# Tuning a minibinder against acyl carrier protein

The target, acyl carrier protein: MNKSIKDALNILEREYYKIKGSINQYKVREEILNRVEEMKNRSIEKQNIQNNTTKETVLNAFVKIIEDTGYSDTDYEITENMTVLNIKEKFNLDTWDWFDIMVEVSELFDVHLDDELYLDDVVLKDIIEEILKDI

The starting minibinder, 65 residues long: SDDDEDERIYQFATIVVKYTYRNAGGPPTELDIMRALLHYRGRFLSFSRPQRRFIIDVVRRVVLQ

Computed backbone of the complex, before any changes:
């Protein structure tokens, strides 16, 4: 192990112990989000049982996961013509929230999505079309 | 039992940090972390969403200092 990795692992051990002591905030948030996650998984399982994947199916999965992850002041309708940036701004998502959404969706449909599809100027429609192409 | 889950988080964060440093072309970046998590996406998704956010936050704190 080179010196940089060794230093990083020493820092990880120190940071882990700091955060472990204050992890209660994550545990409370975890309980709330686990309930939302269970509702999402039930909806997704139902779609898989129907064994039909359409543009609407993929859009609905994005809508559900975005609404479960983020927060909007109003009931804003998510449409396929929105960019990643539009969605992030409307739902108060940072880049890593969006990363997690994209990874979750990619696993749900068992597809690989190239890094370039994560960019702010990408239109949701184009991501959906890429998913449908690879199914 | 419950300590097992905390240990599973720590072990996975360790794996992600190691991969990030080994595969970075220079000082590691946000993109290097993303690539590491994508490489291990199956294991990453085995964690709940709050745990995944915790993993991301810890790894970023370690790597991007």
């Amino acid at each position: 192990m080179n010196k940089s990795i060794k230093d990083a692992l020493n820092i990880l051990e120190r940071e882990y112990y700091k955060i472990k002591g204050s992890i209660n905030q994550y545990k409370v948030r975890e309980e709330i989000l686990n309930r939302v996650e269970e509702m999402k998984n039930r909806s997704i399982e139902k779609q898989n049982i129907q064994n039909n994947t359409t543009k609407e199916t993929v859009l609905n999965a994005f809508v559900k996961i975005i609404e479960d992850t983020g927060y909007s002041d109003t009931d804003y309708e998510i449409t396929e013509n929105m960019t990643v940036l539009n969605i992030k701004e409307k739902f108060n998502l940072d880049t890593w929230d969006w990363f997690d959404i994209m990874v979750e969706v990619s696993e749900l449909f068992d597809v690989h999505l190239d890094d370039e599809l994560y960019l702010d100027d990408v239109v949701l429609k184009d991501i959906i079309e890429e998913i449908l192409k690879d199914i | 039992s419950d300590d097992d889950e905390d240990e599973r988080i720590y072990q996975f964060a360790t794996i992600v940090v190691k991969y990030t440093y080994r595969n970075a072309g220079g000082p590691p970046t946000e993109l290097d972390i993303m690539r590491a998590l994508l490489h291990y996406r199956g294991r990453f998704l085995s964690f709940s969403r709050p745990q995944r956010r915790f993993i991301i936050d810890v790894v970023r704190r370690v790597v991007l200092q």

The site has two main regions. One runs along the target's N-terminal helical stretch, where Ile5, Leu9, Leu12, Tyr16, Ile19 and Tyr26 offer a largely hydrophobic surface to binder helices 1 and 3. The other, facing binder helices 2 and 3, surrounds target Trp96 and Phe99 with acidic residues, including Asp100, Glu104, Glu107 and Asp115.

All structures and binding effects here are computed, not measured. Each round makes substitutions in the reference, the best design so far, and is compared with it. Residues belong to the binder unless identified as the target's.

## 1. Arg49 to Met, Arg61 to Gln

With Arg49 changed to Met and Arg61 to Gln, predicted affinity decreases. These helix 3 arginines form salt bridges in the reference, Arg49 with target Asp100 and Glu104, and Arg61 with target Glu15. The variant cannot be placed reliably on the target. Lost charge pairing is a plausible cause, though the two effects cannot be separated. The starting design remains the reference.

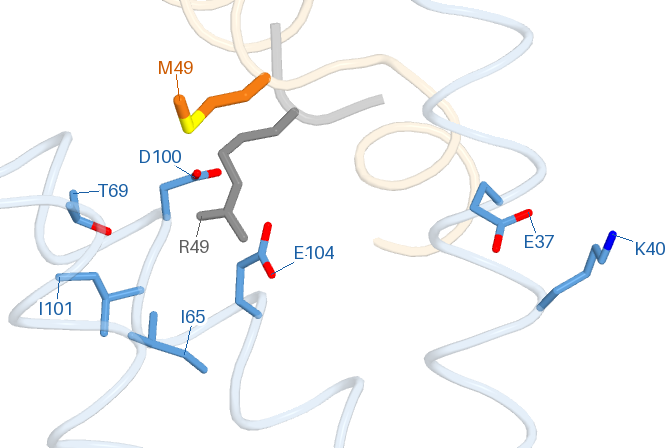
Arg49 to Met, with the old side chain in gray, the new one in orange, and target residues including Asp100 and Glu104 in blue. Each close-up shows one of several predicted models, with close polar atoms joined by dashes; the description keeps to bonds found in a majority of the models.

## 2. Glu30 to Met

Changing Glu30 to Met leaves predicted affinity about the same. On helix 2, glutamate both hydrogen-bonds to target Trp96 and rests against it, while methionine keeps only the packing. The bond may matter little, or a new salt bridge from Arg41 to target Asp110 may compensate. The substitution is not kept.

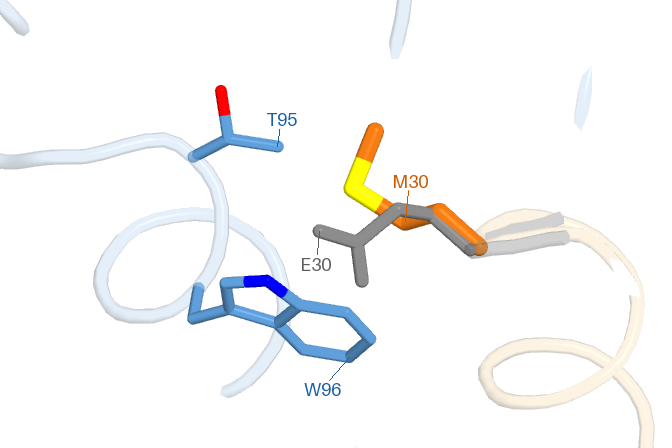
Glu30 to Met beside target Thr95 and Trp96.

## 3. Phe54 to Gln, Gln65 to Met

Phe54 to Gln and Gln65 to Met together make no appreciable difference to predicted affinity. Phe54 on helix 3 lies against target Ile19, Ile23 and Tyr26, whereas glutamine only grazes the isoleucines. At the C terminus, contact with target Ile11 also fades, and the binder shifts. The contacts do not explain why this costs so little. The reference stands.

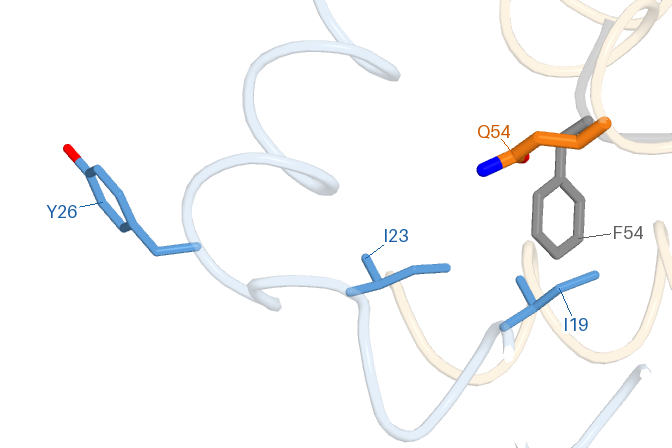
Phe54 to Gln near target Ile19, Ile23 and Tyr26.

## 4. Arg22 to Glu

Arg22 to Glu increases predicted affinity. Both side chains reach from helix 1 to target Ile5, so direct contact offers little explanation. One possibility is that a negative charge better suits a target segment carrying Lys3 and Lys6, although Glu22 forms no salt bridge. This variant becomes the reference.

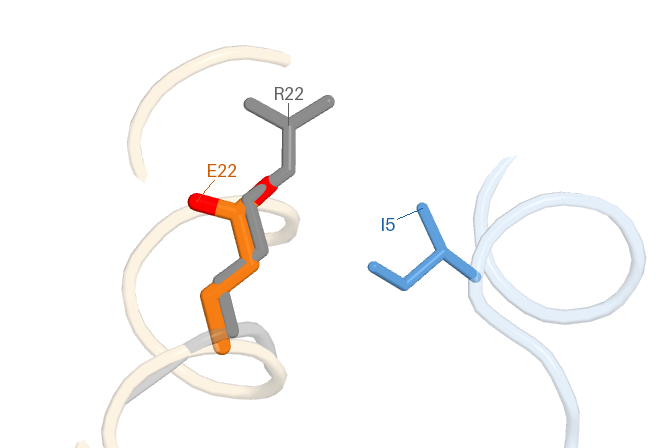
Arg22 to Glu next to target Ile5.

## 5. Leu38 to Val, Val58 to Leu

When Leu38 to Val is paired with Val58 to Leu, predicted affinity increases. On helix 2, the smaller Val38 keeps contact with target Phe99 but gives up target Tyr118. On helix 3, Val58 scarcely reaches the target, while Leu58 settles against its Leu12, Glu15 and Tyr16. Better filling of that surface may explain the gain, but neither change is tested alone. Both carry forward.

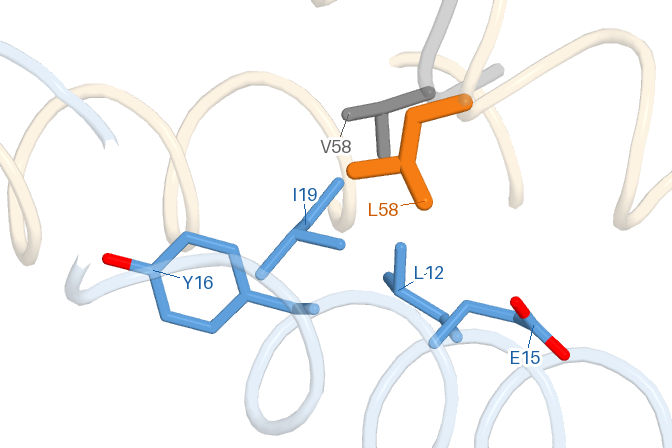
Val58 to Leu among target Leu12, Glu15, Tyr16 and Ile19.

## 6. Met34 to Lys

Met34 to Lys brings an increase in predicted affinity. Like methionine, this helix 2 lysine lies against target Trp96 and Phe99, and Arg41 gains contact with target Ser106 and Glu107. Lysine's hydrocarbon stem can cover aromatic rings while its charged tip plausibly suits the acidic surroundings. Lys34 joins the reference.

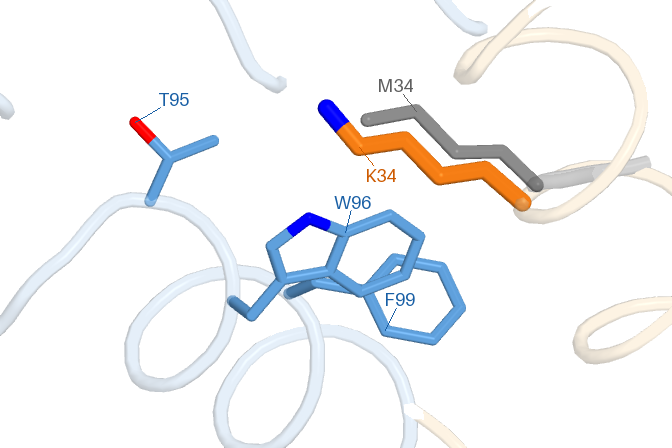
Met34 to Lys by target Thr95, Trp96 and Phe99.

## 7. Tyr10 to Leu, Val63 to Ala

After Tyr10 to Leu and Val63 to Ala, predicted affinity increases. Leu10 on helix 1 retains the tyrosine's contacts with target Glu13 and Tyr16. Nearby, Asp6 and Ile9 gain contact with target Tyr16, including a hydrogen bond from Asp6. On helix 3, Ala63 brushes target Lys3, where valine has no consistent partner. Smaller side chains may let the helices seat more closely, though the credit cannot be divided. Both are kept.

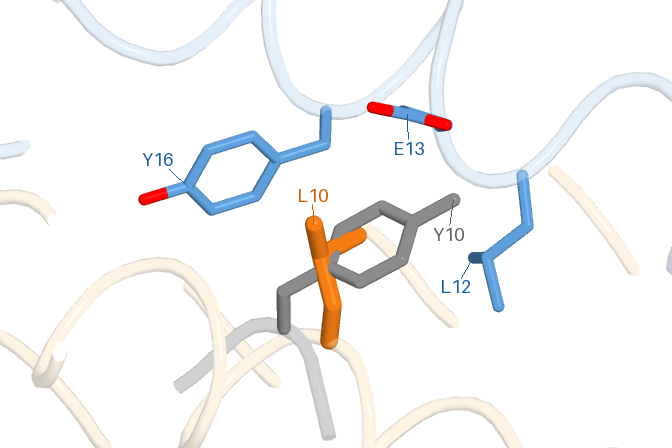
Tyr10 to Leu facing target Leu12, Glu13 and Tyr16.

## 8. Arg35 to Tyr, Val62 to Gln

Combining Arg35 to Tyr with Val62 to Gln sharply decreases predicted affinity. Position 35 on helix 2 trades a salt bridge with target Asp115 for a hydrogen bond and packing. Val62 on helix 3 nestles against target Ile11, Leu12 and Glu15, but polar glutamine finds no lasting contact. Either loss could be responsible, and both substitutions are dropped.

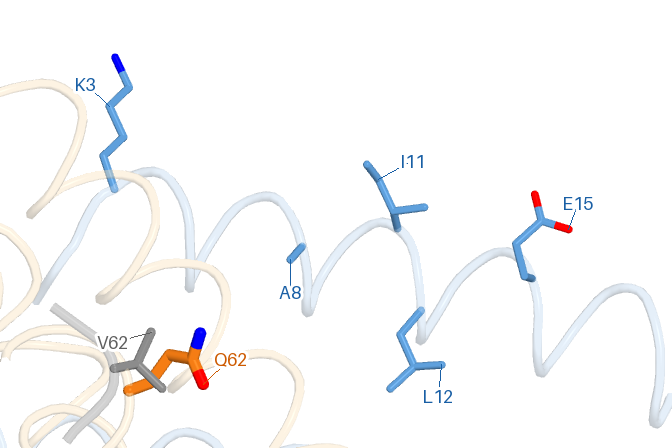
Val62 to Gln near target Ala8, Ile11, Leu12 and Glu15.

## 9. Asp6 to Gln

Asp6 to Gln decreases predicted affinity. Early in helix 1, aspartate hydrogen-bonds to target Tyr16 and pairs with the charge of target Lys20. Neutral glutamine touches target Ile23 instead. A new salt bridge from Asp2 to target Lys27 apparently does not make up the difference, and Asp6 stays.

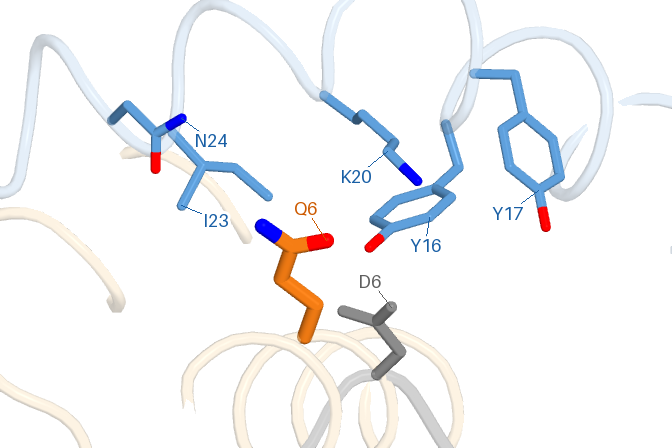
Asp6 to Gln with target Tyr16, Lys20 and Ile23.

## 10. Asp6 to Phe, Arg53 to Trp

With Asp6 to Phe and Arg53 to Trp, predicted affinity decreases steeply. Phe6 still touches target Tyr16 but loses the aspartate's polar bonds. On helix 3, Trp53 meets target Tyr26 and Arg29, forfeiting the arginine's salt bridges to target Asp94 and Asp97. Taken together, the rings seem a poor exchange for paired charges. Neither is retained.

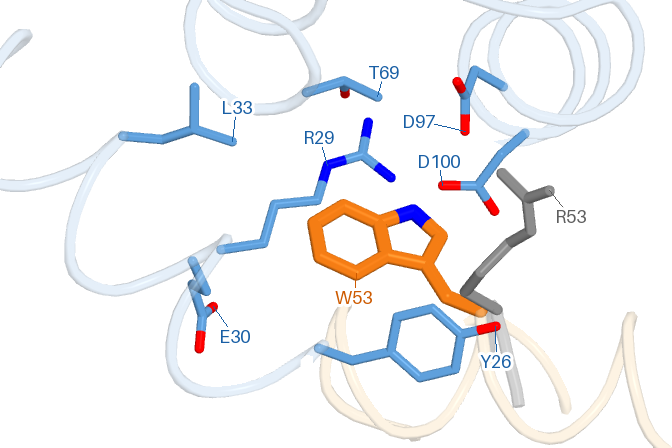
Arg53 to Trp amid target Tyr26, Arg29 and Asp97.

## 11. Arg41 to Tyr, Phe44 to Arg

Arg41 to Tyr plus Phe44 to Arg, both on helix 2, gives a large decrease in predicted affinity. Arg41 hydrogen-bonds to the target backbone at Ser106 and Val111 and forms salt bridges with target Glu107 and Asp110. Phe44 only skims target Phe99, Asp100 and Val103. The variant has no dependable modelled placement. Losing Arg41 is the likelier cause, though this pair cannot establish it. The reference is unchanged.

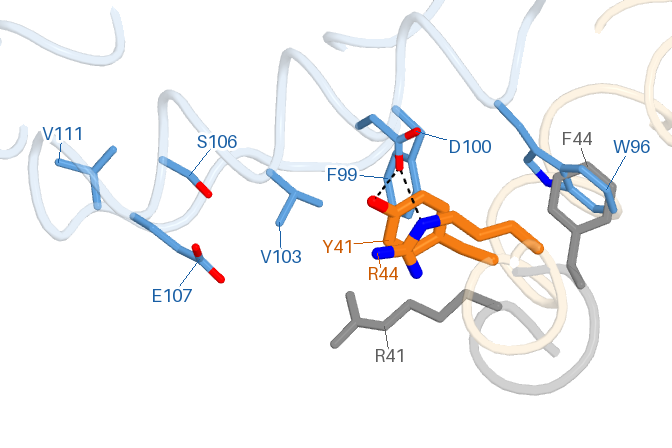
Arg41 to Tyr and Phe44 to Arg opposite target Phe99, Val103, Ser106, Glu107 and Val111.

## 12. Leu37 to Lys, Gln65 to Val

Leu37 to Lys and Gln65 to Val jointly decrease predicted affinity by a wide margin. In the reference, Leu37 on helix 2 leans on target Phe99, while Gln65 hydrogen-bonds to the backbone of target Met1 and touches target Asn2. The variant's position is too uncertain to give new contacts. Burying a charge or losing the terminal hydrogen bond could each hurt. Both changes are discarded.

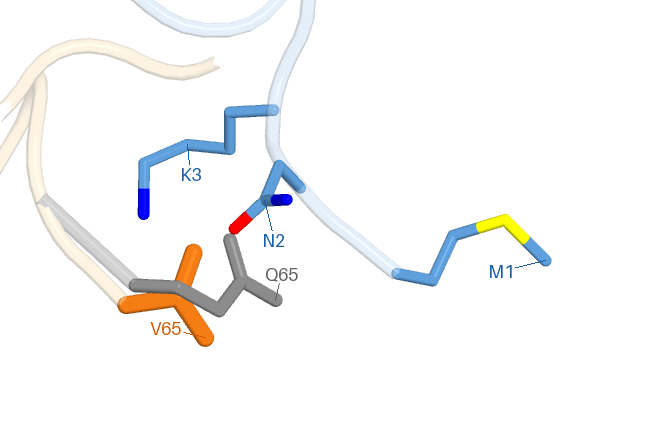
Gln65 to Val near target Met1, Asn2 and Lys3, with the variant laid onto the reference's pose.

## 13. Arg49 to His

Arg49 to His greatly decreases predicted affinity. The salt bridge to target Glu104 disappears, and histidine sits against target Glu30 instead. Shorter and mostly neutral, it probably lacks the reach and charge needed here, a reading consistent with the methionine of round 1. Arg49 remains.

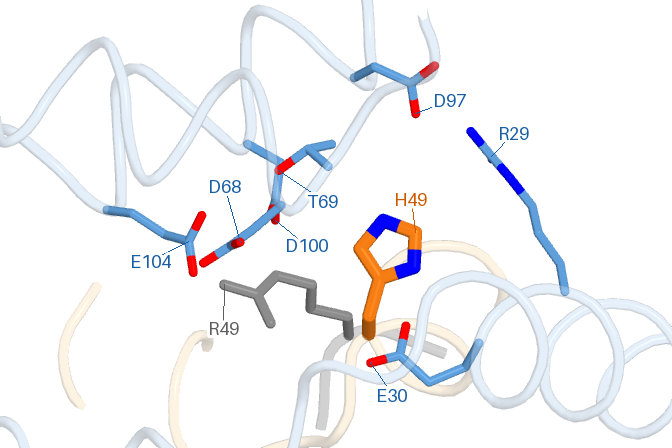
Arg49 to His near target Glu30, Asp100 and Glu104.

## 14. Arg41 to Tyr

Made alone, Arg41 to Tyr decreases predicted affinity severely. As in round 11, no trustworthy bound arrangement emerges, so this substitution suffices for a large loss. Tyrosine presumably cannot replace a guanidinium group that pairs with acids while donating hydrogen bonds to the target backbone. The reference keeps Arg41.

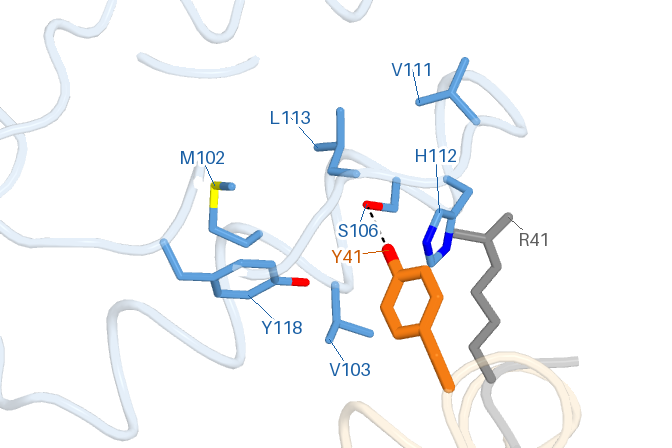
Arg41 to Tyr beside target Val103, Ser106 and Val111.

## 15. Lys34 to Leu

On changing Lys34 to Leu, predicted affinity decreases substantially. Leucine preserves contact with target Trp96 and Phe99 and adds target Tyr118, yet Arg41 loses its packing and backbone hydrogen bond at target Ser106. Extra hydrophobic contact appears to be worth less here than the positive charge. Lys34 is retained.

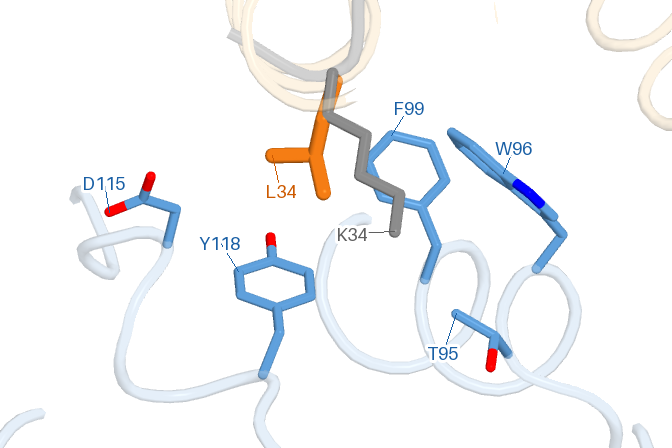
Lys34 to Leu among target Trp96, Phe99, Asp115 and Tyr118.

## 16. Leu45 to Ile

With Leu45 to Ile, predicted affinity holds roughly steady. Either isomer on helix 2 lies against target Val103, Glu104 and Glu107, suggesting that this spot tolerates different branching at the same size. Leu45 stays in the reference.

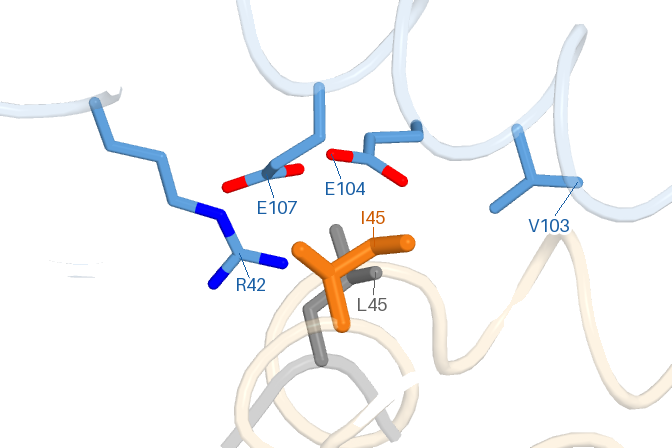
Leu45 to Ile against target Val103, Glu104 and Glu107.

## 17. Val62 to Leu

Val62 to Leu produces a steep decrease in predicted affinity. Valine's contacts with target Ile11, Leu12 and Glu15 vanish, and helix 1 loses contacts with target Lys3 and Leu9. Since glutamine also disengages here in round 8, the constraint is probably size and shape, with hydrophobicity alone insufficient. Val62 stays.

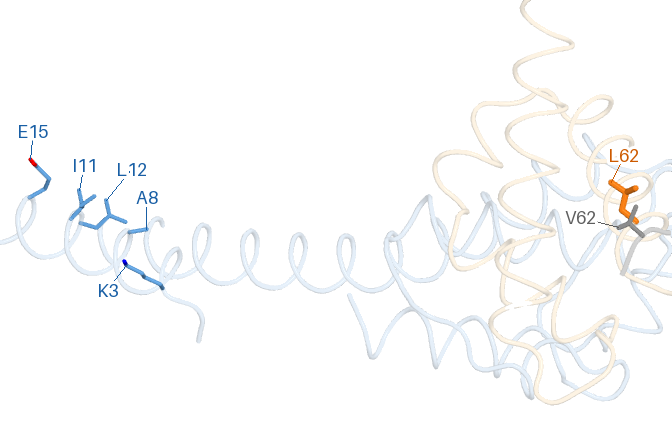
Val62 to Leu by target Ala8, Ile11, Leu12 and Glu15.

## 18. Lys34 to Met

Reverting Lys34 to Met strongly decreases predicted affinity. Both residues cover target Trp96 and Phe99, but Arg41 again loosens its hold on target Ser106. Together with rounds 6 and 15, this suggests that lysine's charge helps seat helix 2, even without a salt bridge of its own. The reversion is set aside.

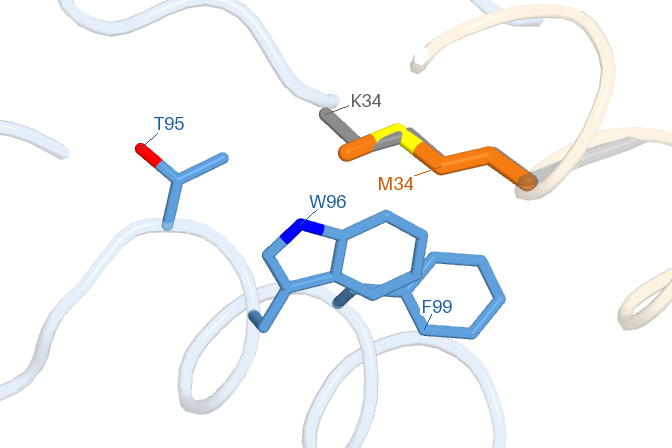
Lys34 to Met alongside target Thr95, Trp96 and Phe99.

## 19. Tyr21 to Lys

Following Tyr21 to Lys, predicted affinity decreases. The helix 1 tyrosine spreads across target Lys3, Ser4, Ile5 and Ala8 and hydrogen-bonds to the backbone of that Lys3. Lys21 makes no persistent contact, and the binder moves, taking Asp6 and Ile9 off target Tyr16. The ring likely helps hold the helix in register, and Tyr21 is kept.

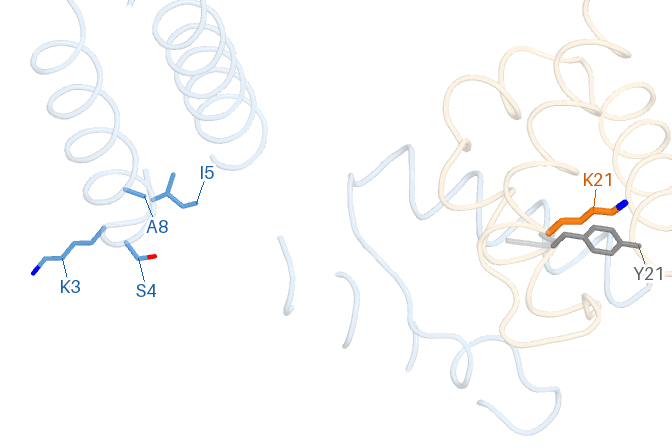
Tyr21 to Lys near target Lys3, Ser4, Ile5 and Ala8.

## The best design

The design from round 7 is the best overall, with predicted affinity far above the start and a confidently modelled interface. It carries Tyr10 to Leu, Arg22 to Glu, Met34 to Lys, Leu38 to Val, Val58 to Leu and Val63 to Ala.

Its sequence: SDDDEDERILQFATIVVKYTYENAGGPPTELDIKRALVHYRGRFLSFSRPQRRFIIDLVRRVALQ

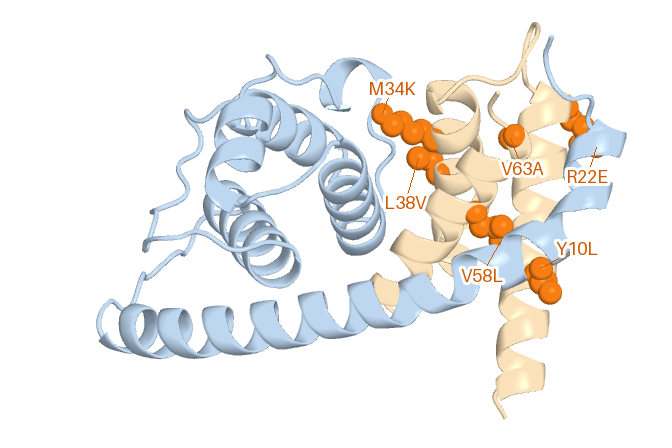
The whole final complex, with the target in pale blue, the binder in pale orange and side chains that differ from the start as orange spheres.

## What this target wants from a binder

In the acidic region, the predictions favor long, positively charged side chains. Single substitutions support Lys34 over target Trp96 and Phe99, Arg41 at target Ser106, Glu107 and Asp110, and Arg49 at target Glu104. Arg35 and Arg53 also form salt bridges, though they are tested only in pairs. Aliphatic residues at 37, 38 and 45 supply the packing between these charges, with leucine or isoleucine serving at 45.

Along the target's N-terminal stretch, the predictions favor well-fitted shapes: an aromatic Tyr21, a compact Val62 and, on evidence from paired substitutions, leucines at 10 and 58. Acidic residues are preferred at 6, opposite target Lys20, and at 22.

The predictions argue against trading these charges for neutral bulk, lengthening the side chain at 62 or replacing the ring at 21 with a flexible charged chain. Added contact alone is a poor guide, as Leu34 shows, and a substitution is best judged also by what happens to its neighbors' interactions.